Designing a minibinder against fission yeast Trm112

The starting design is a helical minibinder of 74 residues that lays its second helix across the multifunctional methyltransferase subunit Trm112 from Schizosaccharomyces pombe, with its third and fourth helices supplying further contacts. All structures and effects described here are computed predictions, not measurements.

Target sequence: MKLLTANFLNCSNKKCTSSPEAFPLDVVDAKLAIQQLELKPEFLIGIMPRIDWNALLKTTRQLGNYSLPDEKPDLVDDSDEVLLKSLHNVLLETEITEGKMVCGNCGHVYPIFEGIPNMLLSESEI

Starting binder: QIKELIKELDKIIEEIKKKYKDKEKKMAEIFISFEKLYAKNASKISPKEYKELKKFLKKYIENYGKEYYLIIFN

The two are predicted to dock like this:
Amino acid sequence: MKLLTANFLNCSNKKCTSSPEAFPLDVVDAKLAIQQLELKPEFLIGIMPRIDWNALLKTTRQLGNYSLPDEKPDLVDDSDEVLLKSLHNVLLETEITEGKMVCGNCGHVYPIFEGIPNMLLSESEI
Amino acid sequence: QIKELIKELDKIIEEIKKKYKDKEKKMAEIFISFEKLYAKNASKISPKEYKELKKFLKKYIENYGKEYYLIIFN
């Protein structure tokens, strides 16, 4: 699972819909794999407006990665090679292969197995 | 079901292809739209169905190059 995917995932329990503690999900017991990928600057520039930066910082710090700046950078072109490489590594090259995502509001556990999240809830939980 | 989500994703991708000329901007919007569609429906999407959605993207991704395929499938 890409870290970018985690940046969109909320707790799906209806009780959590308005809770700030339901996003981002807390990543626990994670195993990481790094996949080397070709850097595509215009792709990264294109996704940047859609990122919740504070949620991304929380997720990366839970994984022991402190490489991202505290404030959302203004990535408007390909001139900052160091920034582009850091974003590429974190957002695209870093995979969560095993672990758990835990809602900070209700405590529900969403497992990650073989890089695939299981976000399923029963009809009674939705 | 998953077939309805695949139809919705196909429609979204076709609109993106009409709206954007730049290859890499199109790919960014397609990727973001996939993630948003998944996130919106995640409580009803099994791990098997998630793999089916990703396989559906394959036909759009391969036309833009192997690098975009690797972003989504690796």

In the middle of the interface, binder F31, I32, E35 and A39 cover a largely nonpolar patch that includes target L4, T5, F8, F43 and I47, while binder E29 forms a salt bridge with target R50. On one side, binder A42 through K51 reach the target's C-terminal loop, between I116 and I126. On the other, the fourth helix rests by target L37, K40 and F43. Each candidate is built on the best design so far, called the reference, and compared with it. All substitutions are in the binder.

The first candidate is Y38->F, at a second-helix tyrosine lying against target T5, L9 and P117. It is predicted to be harmless but no improvement, so the reference stays. Phenylalanine keeps the same partners, which suggests that the hydroxyl contributes little.

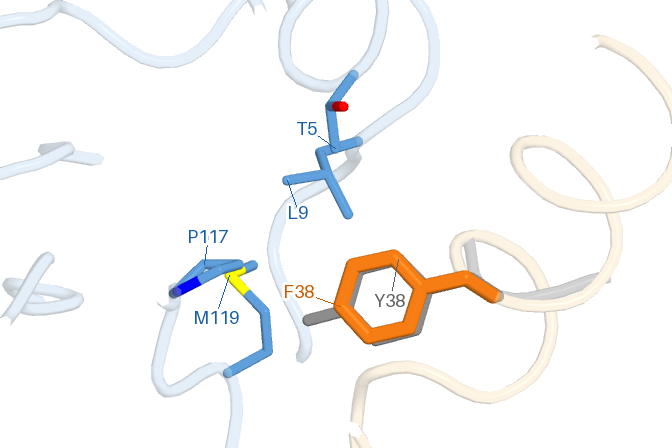
Y38->F beside target T5, L9 and P117, with the old side chain in gray, the new one in orange and target residues in blue. The close-ups each come from a single predicted structure, whose polar contacts are dashed; the text counts only contacts that most of the models share.

One residue along, A39->V enlarges an alanine that touches target F8. The result is a predicted loss. Valine reaches both F8 and L9 of the target, but binder M27 and A28 lose target F43, and binder K36 loses target F8. The branched side chain may keep the helix from seating closely.

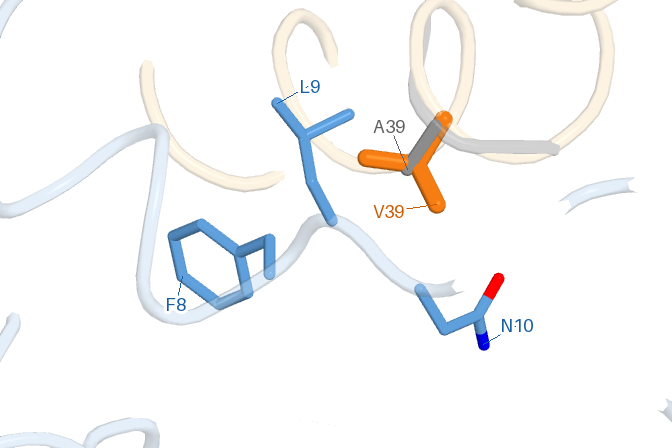
A39->V with target F8, L9 and N10.

Next come S43->F, K44->E and P47->T together. S43 touches target L121 and shares a backbone hydrogen bond with it, K44 touches target I126, and P47, in the third helix, meets target N118. This candidate is expected to be a far weaker binder. The pose shifts, putting the phenylalanine against target F113 and I116 through N118 and the glutamate against target L120, while the threonine finds no lasting partner. Bulk at position 43 could be what displaces the binder, though the three effects cannot be separated.

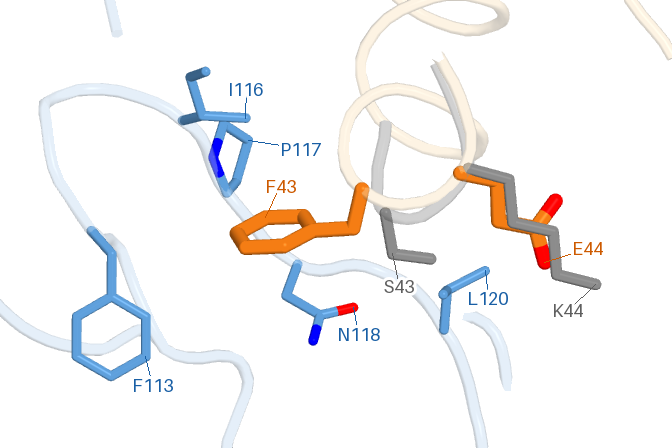
S43->F and K44->E near target F113, I116, P117, N118 and L120, with the old binder overlaid on the new pose.

In the fourth helix, I71->M replaces an isoleucine that contacts target F43 and L92. It is predicted to be slightly helpful and becomes the reference. Methionine lies against target K40 and F43, and neighboring binder L70 gains a backbone hydrogen bond with target E38, although binder E67 loses its salt bridge to target K40. A flexible, unbranched side chain may let the two backbones meet. Elsewhere, binder S43 now rests against target S12.

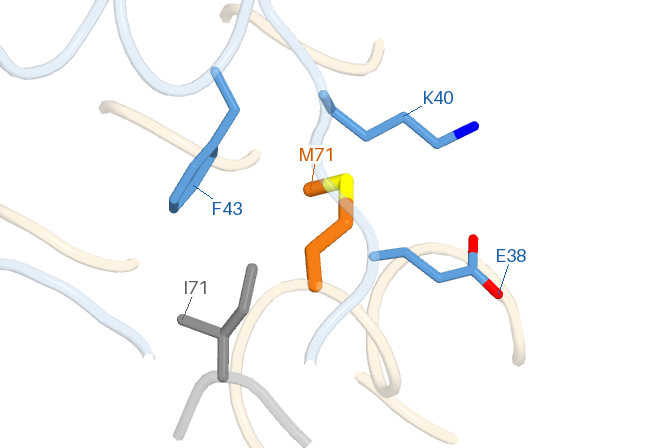
I71->M near target E38, K40 and F43, with the old binder overlaid on the new pose.

Another candidate combines Y50->F, M71->D and I72->Q. Y50, in the third helix, covers target I116 and P117, and M71 touches target K40 and F43. I72 also leans on target F43 while its backbone hydrogen-bonds to target K2. By the model, the combination is less likely to bind. The phenylalanine keeps the tyrosine's partners, but the aspartate touches target L37 instead, the glutamine retains only target F43, and the backbone bond to target E38 disappears. Polar groups beside an aromatic patch are a plausible cause, though no substitution is isolated.

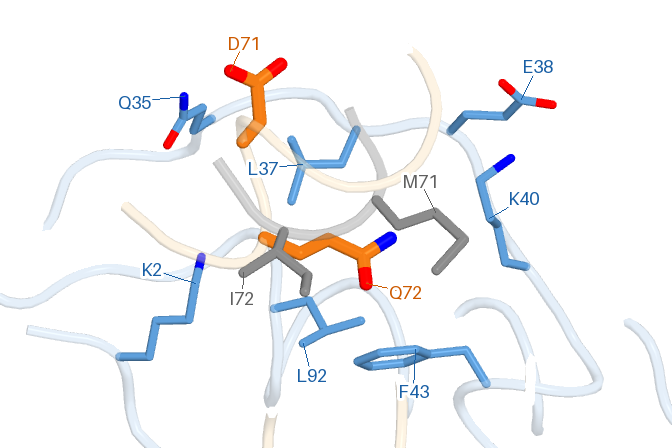
I72->Q and M71->D among target K2, L37, E38, K40 and F43.

S43->M lengthens the serine that sits against target S12, near the end of the second helix. This is predicted to be harmful. Methionine finds no additional partner, while binder Y50 loses target P117 and binder L70 loses its bond to target E38. As with phenylalanine, there may be too little room for a large residue here.

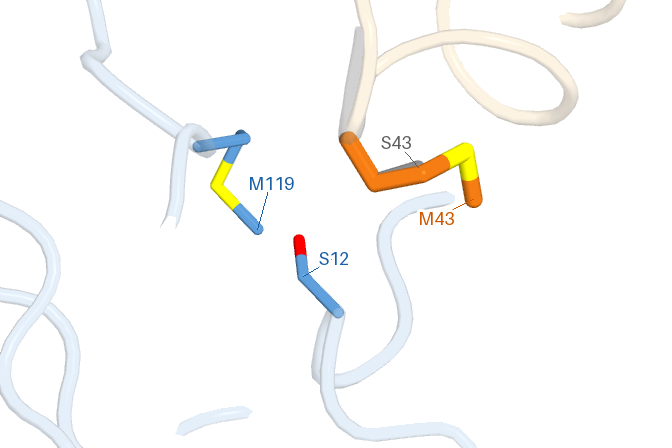
S43->M with target S12 and M119.

E24->Y, E29->Q and P47->Q are tried as a set. Early in the second helix, E24 touches target E42 and E29 pairs with target R50, while at the far side P47 meets target N118. A weaker binder is expected. Yet each new residue makes a hydrogen bond: Y24 to target K40, Q29 to the backbone of target G46, and Q47 to the backbone of target I116. Losing the salt bridge to target R50 may outweigh these, but the contacts do not settle it.

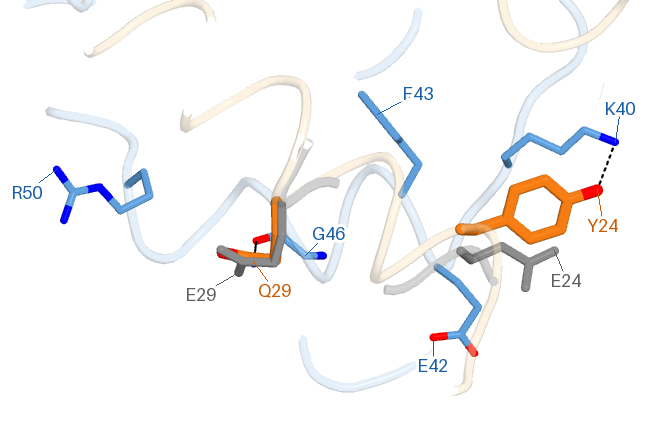
E24->Y and E29->Q with target K40, E42, F43, G46 and R50.

A39->K puts a long, charged residue in place of the alanine facing target F8. The model makes this candidate less likely to bind. Lysine still touches that ring, but binder I32 no longer does, and the salt bridge to target R50 breaks. Together with the valine result, this suggests a space that suits only a small side chain.

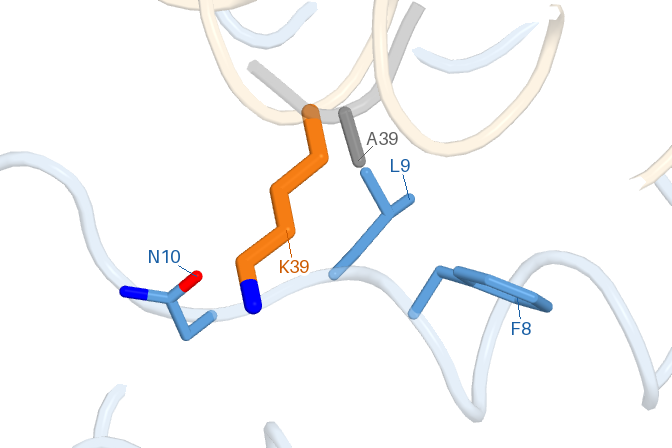
A39->K with target F8, L9 and N10.

S43->A removes the hydroxyl from the serine next to target S12. It brings a predicted gain and joins M71 in the reference. Alanine nestles against target L121 and I126 and restores the starting design's backbone bond to L121, while binder K44 regains target I126. Being both small and nonpolar probably lets it fit this hydrophobic stretch better than serine or the larger residues.

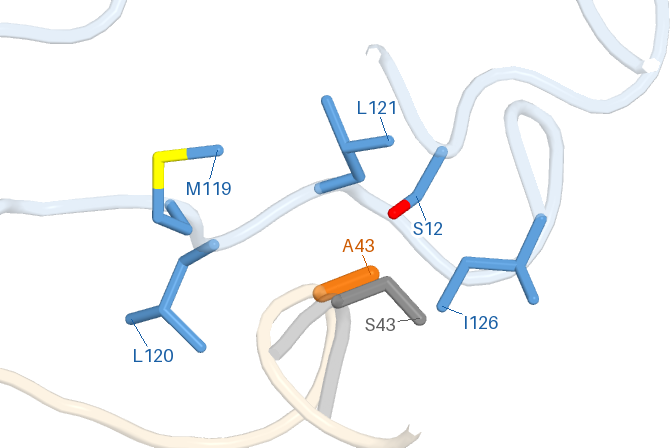
S43->A with target S12, M119, L120, L121 and I126.

L70->I alters the fourth-helix leucine that touches target E38 and bonds to its backbone. Conservative as it looks, it is predicted to be harmful. Isoleucine only grazes target Q35 and L37, and the backbone bond is gone. Branching close to the main chain may hinder that pairing.

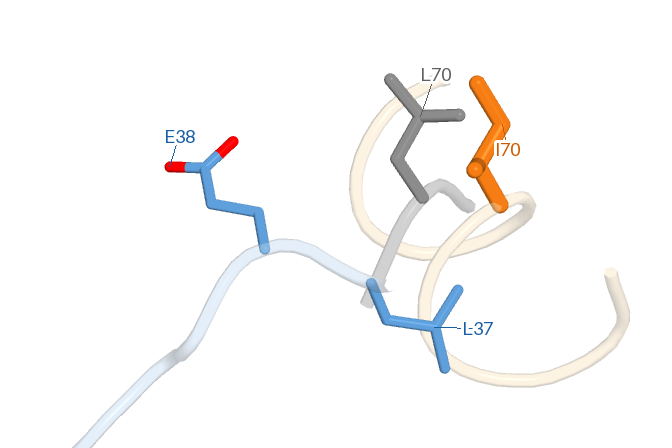
L70->I with target L37 and E38.

The following candidate carries E35->L, I45->L and L70->K. E35, in the middle of the second helix, touches target T5 and F8 and hydrogen-bonds to the former. I45, in a loop, just brushes target L120, and L70 pairs with target E38. The combination is expected to be a stronger binder, and all three substitutions enter the reference. L35 gives up the hydrogen bond but adds target L4 to its partners, L45 remains peripheral, and K70 keeps the backbone bond. Leucine plausibly suits the nonpolar patch better than a carboxylate does, and lysine may complement the charge of target E38, but the credit belongs to the set.

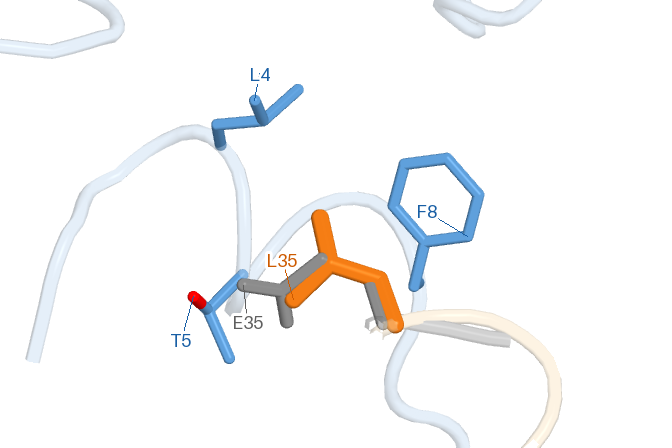
E35->L with target L4, T5 and F8.

At the binder's C-terminus, N74->T replaces an asparagine that touches and hydrogen-bonds to target Q35. Predicted binding is essentially unchanged, and the reference keeps N74. Threonine holds the contact without the hydrogen bond, so that bond at the rim may be worth little.

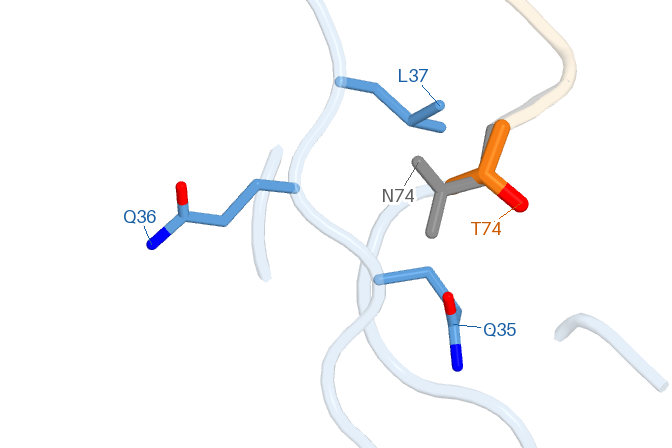
N74->T with target Q35, Q36 and L37.

K36->T, E67->D and I72->M arrive together. K36 lies on target F8, close to the like charge of target R50. E67 scarcely reaches target E38, and I72 contacts target F43 and K2. The outcome is a predicted loss. Threonine makes only glancing contact with target F8, aspartate sits near the negative target E38, and methionine keeps target F43 but not the bond to target K2. Binder K70 also loses its backbone bond to target E38. Any of these could contribute.

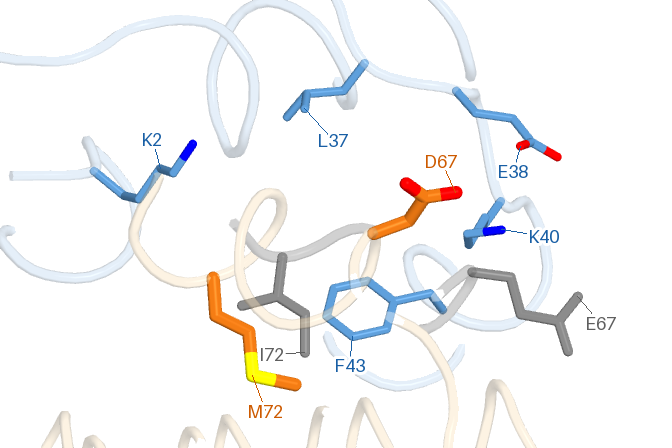
I72->M and E67->D with target K2, L37, E38, K40 and F43.

I72->M is then tried alone, replacing the same isoleucine that leans on target F43 and bonds through its backbone to target K2. It is predicted to be harmful by itself. Methionine again keeps the aromatic partner and loses the hydrogen bond, and binder F31 also parts from target K2. Isoleucine's shape may hold the backbone in position, which would fit the loss of the same bond with glutamine.

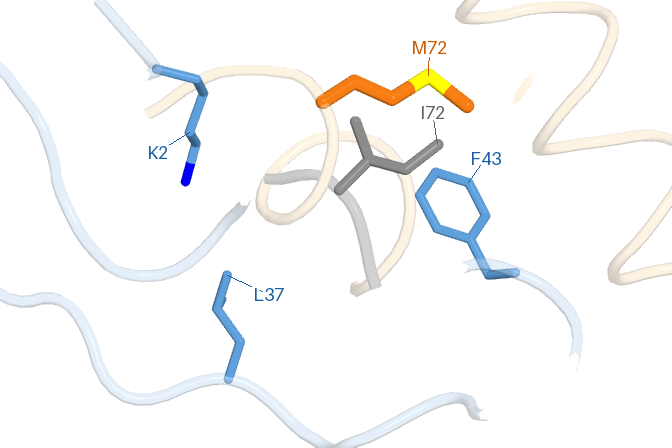
I72->M with target K2, L37 and F43.

The best design carries E35->L, S43->A, I45->L, L70->K and I71->M. Its interface is confidently modelled, and it is expected to be a far stronger binder than the starting design.

Final binder: QIKELIKELDKIIEEIKKKYKDKEKKMAEIFISFLKLYAKNAAKLSPKEYKELKKFLKKYIENYGKEYYKMIFN

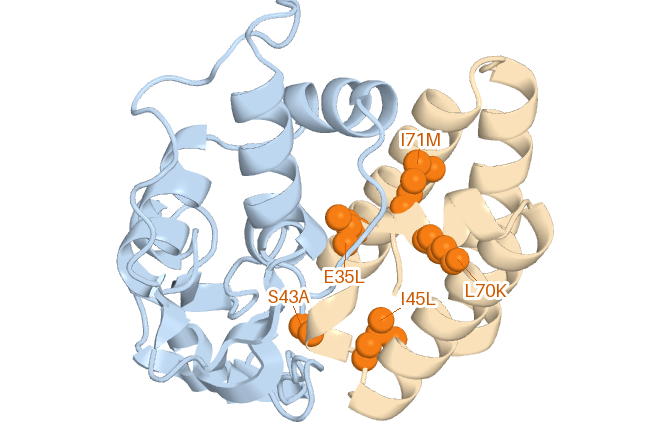
The whole final complex, with the target in pale blue, the binder in pale orange and side chains that differ from the start as orange spheres.

For this target, the predictions favor a nonpolar helical face, with binder F31, I32 and L35 covering target L4, F8, F43 and I47, and binder E29 pairing with target R50 at the edge. Aromatic rings at binder positions 38 and 50 cover target P117, and at 38 the hydroxyl appears optional. Alanine does best among the residues tried at binder positions 39 and 43, where the helix approaches target F8 and L121. In the fourth helix, the favored arrangement has M71 and I72 against target F43, with backbone bonds from position 70 to target E38 and from position 72 to target K2. The predictions argue against bulk at 39 or 43, isoleucine at 70 and methionine at 72. With less certainty, since these changes came in groups, they also discourage polar residues at 71 and 72 and removing the charge at 29.